# A nanobody against arsenate reductase 2.2

The surface that this nanobody covered on arsenate reductase 2.2, from a flowering plant (Magnoliopsida), was largely helical and bordered by loops, with exposed hydrophobic side chains lying beside polar and acidic ones. Every structure and every statement about binding here came from computation, not experiment.

Target sequence: MARGVSYVSAAQLVPMLRDPRIAVVDVRDEERIYDAHIAGSHHYASDSFGERLPELAQATKGKETLVFHCALSKVRGPSCAQMYLDYLSEADEDSDVKNIMVLERGFNGWELSGRPVCRCKDAPCKGVCS

Starting nanobody: EVQLAESGGGLVEPGGSLRLSCAASGRIDDILRLGWGRQAPGKQRELVATIYILGYIRYVDSVKGRFTISRDNAKNTVYLQMNSLKPEDTAVYYCNAVDTNEGGLLEESWGQGTQVTVSS

The predicted pose of the binder on its target:
């Protein structure tokens, strides 16, 4: 497997979100509840992430790229991305995932740059934001 | 760049114990994953125990219940306590680290290895 964890800027991610084979994974903890989020993103809080790896794999079946982020993408985001890469490498099951990425500067950078956010209370977010 | 130095390998009888140590030097504040891999003759290297910066620990099934990974942040050291050793645990054991880098990739480092031989 020739996968590694790479970084993506918010500017690069915006056009990627049109591709249905891309999933965004938000690993923020409490701030996901009170802050906005990227529309359609999956919430897998970092404080329980290691226990929910099989659940995330099932929820993202068919995705080829997973983009992880936390608030700043300094610790929680990269750590969860590496943990998921390790999980996929140890499983002998087929996976469609080809790329594991981290959103540079996290959600805070995304929001600060004026990019669109969702404030829905749905769990999971359906990607339809008013 | 992280530099890793292993110690504690040796020859031990089946059922015995060893404790491996790995001293990490250089910039280690951002190490996301520390671990131990092993490579037996004729086999590919495999990670057997890992500890993540968030505190999560993983073991491969073949060592669960027998091996314990731990870290001492004050000494920048990771340990592998190996109990109930079996001949199939015979391998070179390598310390492993993954850190963030500024080039947009996570960077993996390996030590030089320490031999563990389990034989009567």
């Amino acid at each position: 497997m020739a996968r590694g964890v790479s970084y993506v800027s918010a500017a690069q991610l915006v056009p990627m979100l049109r591709d249905p084979r891309i999933a965004v994974v938000d690993v923020r903890d409490e701030e996901r509840i009170y802050d906005a989020h990227i529309a359609g993103s999956h919430h897998y809080a970092s404080d329980s992430f290691g226990e929910r790896l099989p659940e995330l794999a099932q929820a993202t079946k068919g995705k080829e790229t997973l983009v992880f982020h936390c608030a700043l993408s300094k610790v929680r985001g990269p750590s969860c991305a590496q943990m998921y890469l390790d999980y996929l490498s140890e499983a002998d099951e087929d996976s469609d995932v080809k790329n594991i990425m981290v959103l540079e500067r996290g959600f805070n950078g995304w929001e600060l740059s004026g990019r669109p956010v969702c404030r829905c209370k749905d769990a999971p977010c359906k990607g339809v934001c008013s | 760049e992280v530099q890793l130095a292993e110690s504690g390998g040796g020859l031990v009888e089946p059922g015995g114990s060893l404790r491996l140590s790995c001293a990490a030097s250089g910039r280690i504040d951002d190490i996301l994953r520390l671990g131990w891999g092993r490579q037996a003759p004729g086999k590919q290297r495999e990670l057997v125990a890992t500890i993540y910066i968030l505190g999560y620990i993983r073991y491969v099934d073949s060592v669960k219940g027998r091996f314990t990974i731990s870290r001492d942040n004050a000494k920048n050291t990771v340990y592998l306590q190996m109990n109930s050793l079996k001949p199939e645990d015979t391998a070179v054991y390598y310390c492993n680290a993954v850190d963030t880098n500024e080039g947009g990739l996570l960077e993996e480092s390996w030590g030089q290895g320490t031999q563990v031989t389990v034989s009567s």

Residues are numbered sequentially along each chain, not by an antibody scheme. At the start, the binder's CDR1 met target P78 and D86, its CDR2 spread over a patch including G50, V75, S79, M83 and E90, and its CDR3 reached V5, S6 and Q82. Each mutant was made from the best design so far, the template, and compared with it. Mutated residues are always the binder's, and the residues they touch are the target's.

## 1. L106F

L106, in CDR3, rested against target V5 and Q82. With phenylalanine there, predicted binding was improved, and the mutant became the template. The ring kept both partners and added Y7 and P78, probably covering more of this largely nonpolar patch. Elsewhere, binder L54 gained M83 and binder L105 left S6.

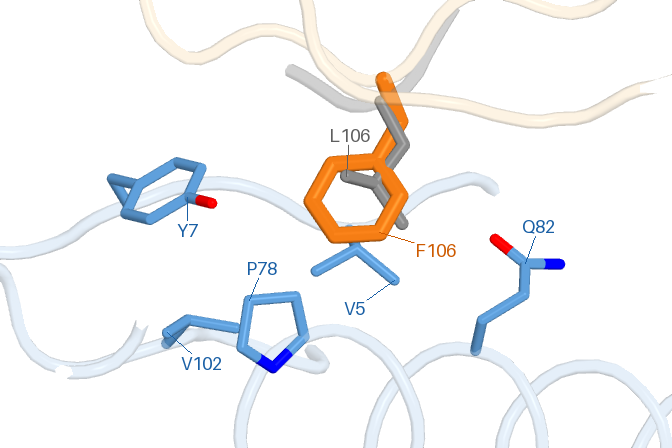
L106F, with the old side chain in gray, the new one in orange, and target V5, Y7, P78 and Q82 in blue. Each close-up shows one of several predicted models, with close polar atoms joined by dashes; the discussion ignores those that don't recur across predictions.

## 2. Y56F+F106I

Y56, in CDR2, lay on G50 and M83 and hydrogen-bonded to the G50 backbone, while F106 covered V5, Y7, P78 and Q82. The mutant was a poorer predicted binder and was dropped. F56 kept its packing and added S48 but lost the hydrogen bond, and I106 reached only V5. The shrunken contact at 106 was a plausible cause, though neither mutation was tested alone.

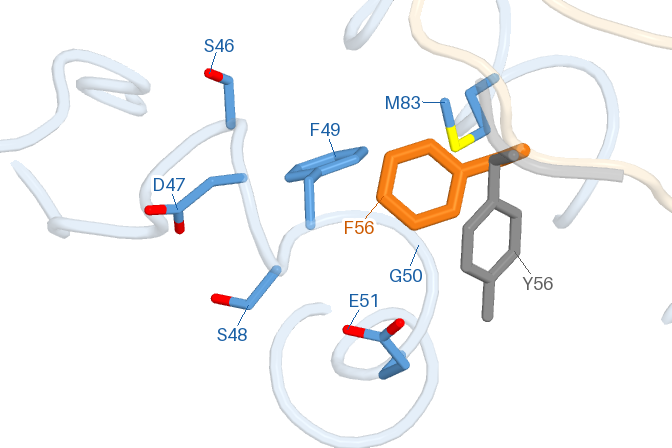
Y56F beside target S48, G50 and M83.

## 3. V98Y+F106W

Both CDR3 residues touched target Q82, with F106 also spanning V5, Y7 and P78. Predicted binding was greatly reduced, so the template stood. Neither new side chain could be placed reliably, which left no contacts to interpret. Enlarging two residues beside the same glutamine may have crowded the interface.

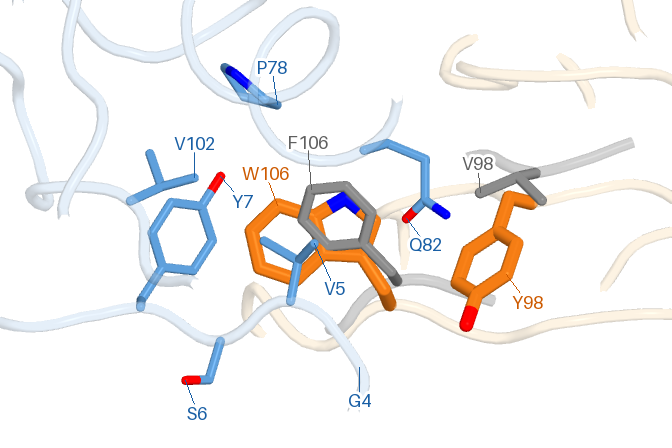
V98Y+F106W with target V5, Y7, P78 and Q82.

## 4. R58K

R58, in CDR2, formed a salt bridge with target E90. Lysine left predicted binding essentially unchanged, and the template kept its arginine. K58 made the same bridge, suggesting that a positive charge mattered more than the group carrying it.

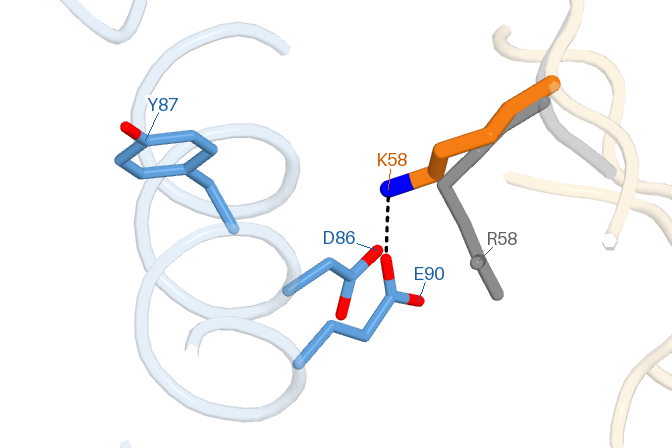
R58K near target D86, Y87 and E90.

## 5. Y52H

Y52, in CDR2, leaned on M83 and hydrogen-bonded to D86. Histidine was predicted to destabilize the complex and was not kept. H52 preserved both interactions, and binder Y56 even gained target L53, so the contacts did not explain the loss. Perhaps the smaller, more polar ring made a poorer partner for methionine.

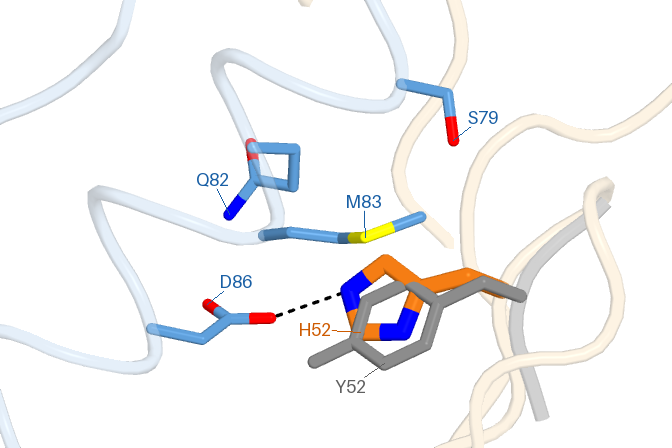
Y52H with target S79, Q82, M83 and D86.

## 6. I53V+G104L

I53, in CDR2, sat against V75, and G104, in CDR3, only grazed Y7. This pair gave a much better predicted binder and became the template. The new side chains made little contact: V53 brushed V75 and S79, and L104 still just skimmed Y7. Binder Y56, however, gained hydrogen bonds to E51 and to the backbones of D47 and F49. Replacing a flexible glycine may have steadied CDR3, or the smaller valine may have let CDR2 settle differently; this mutant could not separate the two.

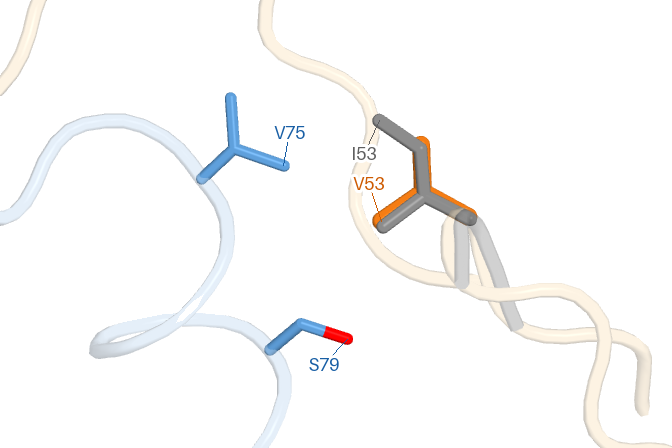
I53V beside target V75 and S79.

## 7. L32N+R58Y

L32, in CDR1, lay over P78 and S79, and R58 was paired with E90. Predicted binding was reduced, and both mutations were discarded. N32 hydrogen-bonded to the P78 backbone and touched Q82, while Y58 rested on E90 with no charge to offer it. Binder Y56 also lost its recently gained hydrogen bonds. The new polar contact apparently did not repay these combined losses.

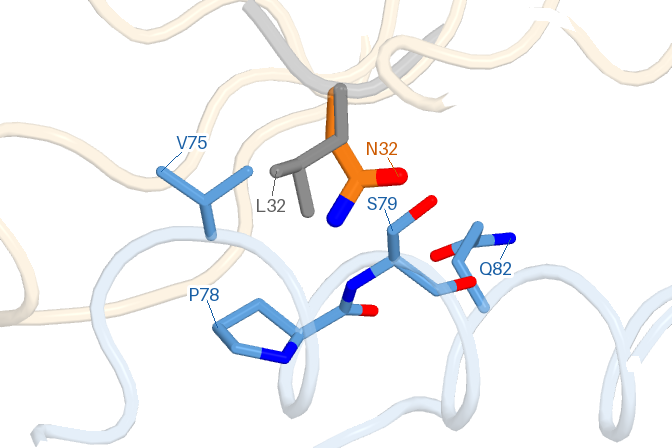
L32N among target V75, P78, S79 and Q82.

## 8. V53I+F106Y

V53 was in faint contact with V75 and S79, and in this template F106 met V5, Y7, P78 and V102. The mutations were predicted to destabilize the complex severely and were not carried forward. I53 regained its packing against V75, but Y106 held only V5 and Q82, and binder Y56 lost its bonds to D47, F49 and E51. A hydroxyl may be costly to bury at 106, although the return to isoleucine could also have contributed.

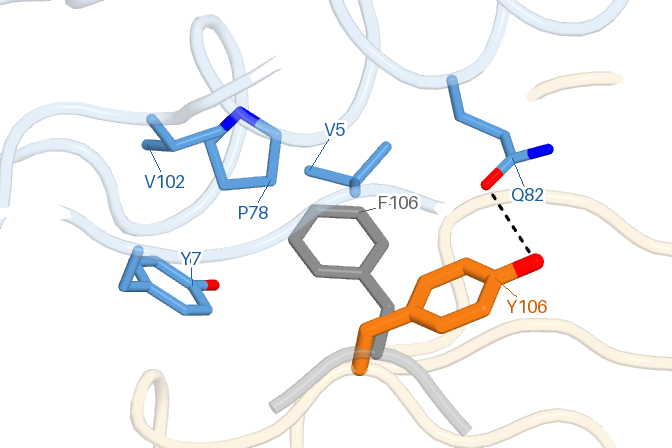
F106Y with target V5, Y7, P78, Q82 and V102.

## 9. L54I+Y56F

In CDR2, L54 touched S79, while Y56 lay on G50 and M83 and hydrogen-bonded to E51 and the backbones of D47, F49 and G50. Predicted binding stayed about the same, and the template was retained. F56 kept the packing but none of the hydrogen bonds, and I54 reached R76, S79 and M83. Either those bonds were worth little, as is common near solvent, or added packing at 54 and at binder Y52, V53 and R58 offset their loss.

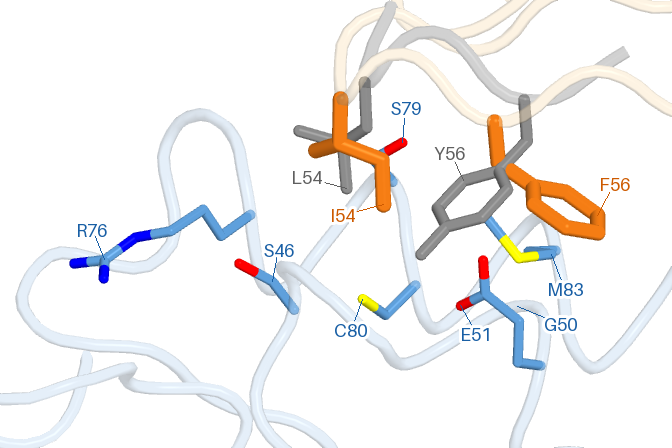
L54I+Y56F with target G50, E51, R76, S79 and M83.

## 10. V98Y+L104F

V98 sat against Q82, and L104 was at the very edge of Y7. The result was a far poorer predicted binder, which was set aside. Y98 added a hydrogen bond to Q82 and F104 still hardly reached Y7, so the contacts offered no clear explanation. Both mutants containing V98Y had fared very badly, hinting at limited room there, but each carried a second mutation.

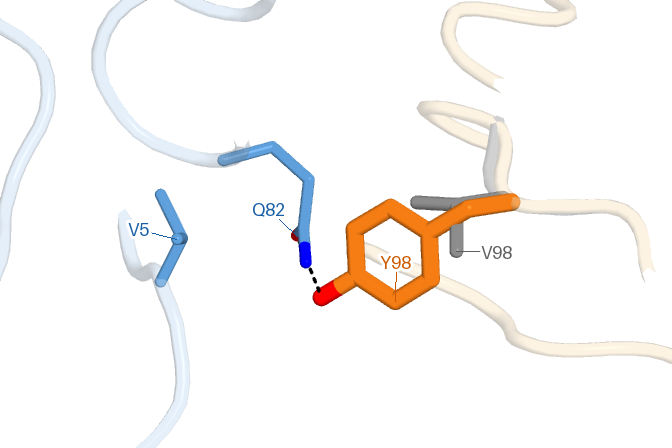
V98Y beside target V5 and Q82.

## 11. L54M+T100V

L54 contacted S79, and T100, in CDR3, lightly brushed Y7 and P78. Together the mutations were predicted to stabilize the complex, and this became the template. M54 stretched across S46, S79 and M83, and V100 closed onto Y7. In CDR1, D30 and L32 gained V75 and the L32 backbone hydrogen-bonded to S79, although binder Y56 gave up its bonds to the target backbone. Better nonpolar packing was the likely benefit, with the share of each mutation unknown.

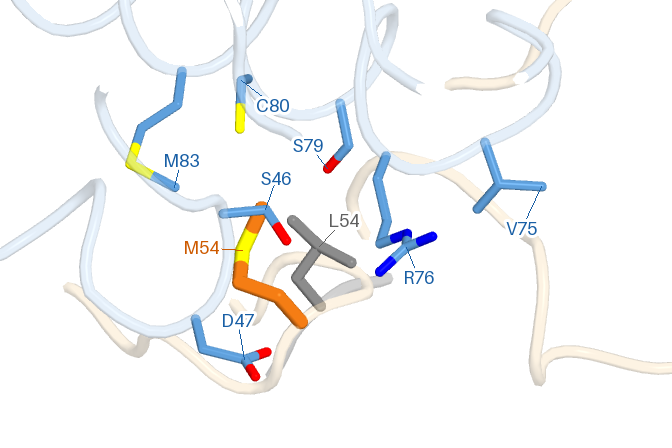
L54M with target S46, S79 and M83.

## 12. V100D+F106Y

V100 and F106 both lay against Y7, and F106 also covered V5, P78 and Q82. Predicted binding was sharply reduced, leaving the template in place. D100 hydrogen-bonded to Y7 and Y106 to the P78 backbone, but CDR1 lost its hold on V75 and its bond to S79. Stripping water from a carboxylate and a hydroxyl probably cost more than the new bonds returned.

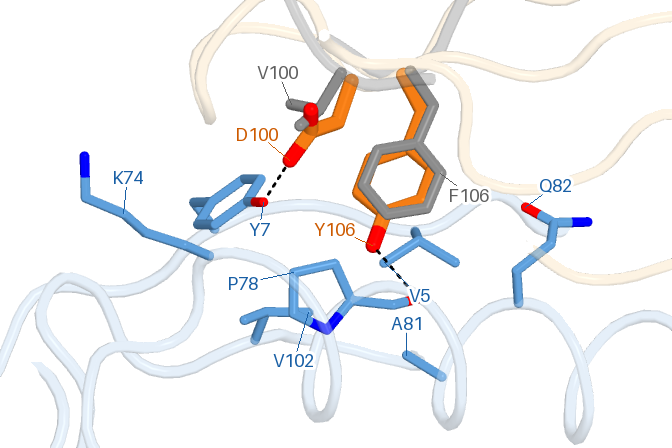
V100D+F106Y with target V5, Y7, P78 and Q82.

## 13. L32F

L32 nestled against V75, P78 and S79, with its backbone bonded to S79. Phenylalanine made a poorer predicted binder, so leucine stayed. The backbone bond survived, but the ring traded V75 for Q82, and binder D30, Y52 and V53 lost their packing on V75, Q82 and S79, respectively. The bulkier side chain seemed to fit at its neighbours' expense.

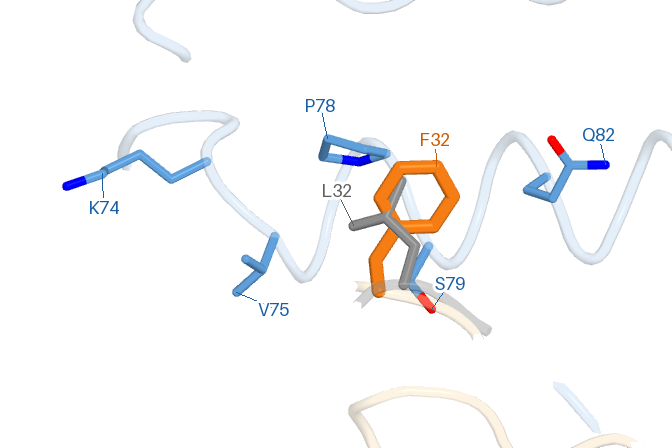
L32F among target V75, P78, S79 and Q82.

## 14. L104G

In this template, binder L104 packed against target Y7 and E104. Going back to glycine was predicted to destabilize the complex strongly, and the leucine was kept. G104 scarcely reached Y7; binder D30 and L32 also came off V75, and binder V53 off S79. This single change isolated the value of L104, which probably helped seat the other loops as well as making its own contacts. It also suggested that G104L had supplied much of the gain in mutant 6.

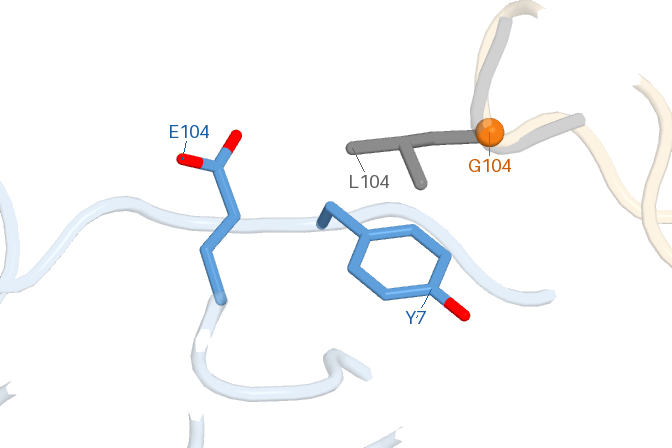
L104G beside target Y7 and E104.

## 15. F106L

F106 still spanned V5, Y7, P78 and Q82. With the original leucine restored, predicted binding was effectively unchanged, and the template kept phenylalanine. L106 missed P78 but touched V5, Q82 and now Y7, which it had not packed against at the start. The ring's early advantage may have faded once V100 and L104 also engaged Y7.

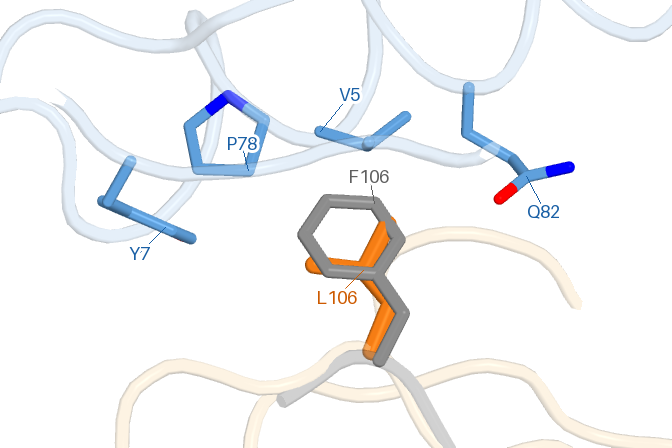
F106L with target V5, Y7, P78 and Q82.

## 16. V53I+M54E

V53 rested on V75 and S79, and M54 on S46, S79 and M83. Predicted binding was reduced, and the mutant was not adopted. I53 held only V75, E54 exchanged the methionine's packing for a hydrogen bond to S79, and CDR1 lost V75 and its bond to S79. A charge probably suited this site less than leucine, isoleucine or methionine had, though V53I may have shared the blame.

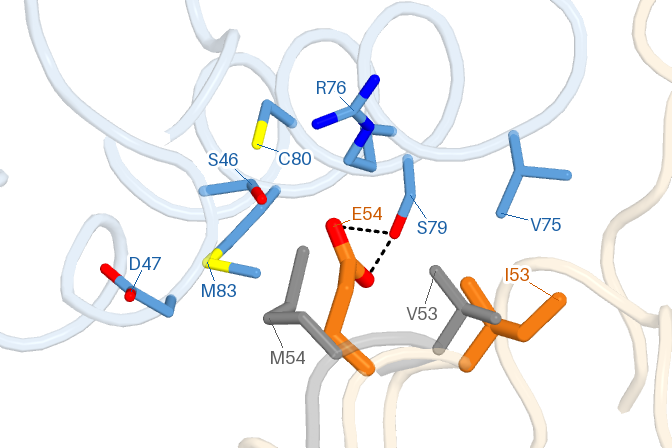
V53I+M54E with target S46, V75, S79 and M83.

## The best design and what the target wants

Mutant 11 was the best overall. It carried I53V+L54M+T100V+G104L+L106F and was a far better predicted binder than the starting nanobody, with a confidently modelled interface.

Final nanobody: EVQLAESGGGLVEPGGSLRLSCAASGRIDDILRLGWGRQAPGKQRELVATIYVMGYIRYVDSVKGRFTISRDNAKNTVYLQMNSLKPEDTAVYYCNAVDVNEGLLFEESWGQGTQVTVSS

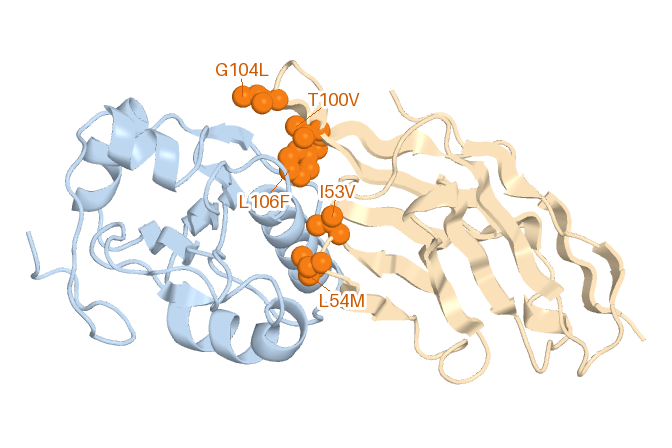
The final complex, with the target in pale blue, the binder in pale orange and the side chains that differ from the start as orange spheres.

The predictions favored nonpolar CDR3 side chains around target V5, Y7, P78 and Q82. Leucine at binder position 104 had the clearest support, alongside valine at 98 and 100 and either phenylalanine or leucine at 106. Over target V75, S79 and M83, they favored leucine at binder position 32, valine at 53 and methionine at 54, although the last two were tested only in pairs. Tyrosine was preferred to histidine at 52, and an aromatic ring at 56 covered target G50 and M83 with no clear need for its hydrogen bonds. The acidic D86 and E90 were met by binder R33 and by arginine or lysine at 58.

The predictions argued against glycine at 104 and phenylalanine at 32. Less directly, since the evidence came from paired mutations, they disfavored tyrosine at 98, isoleucine, tyrosine or tryptophan at 106, and acidic residues at 54 or 100. Every mutant in which a polar replacement for a nonpolar side chain made a new hydrogen bond was a poorer predicted binder, so on this surface the models favored well-fitted nonpolar packing over extra hydrogen bonds.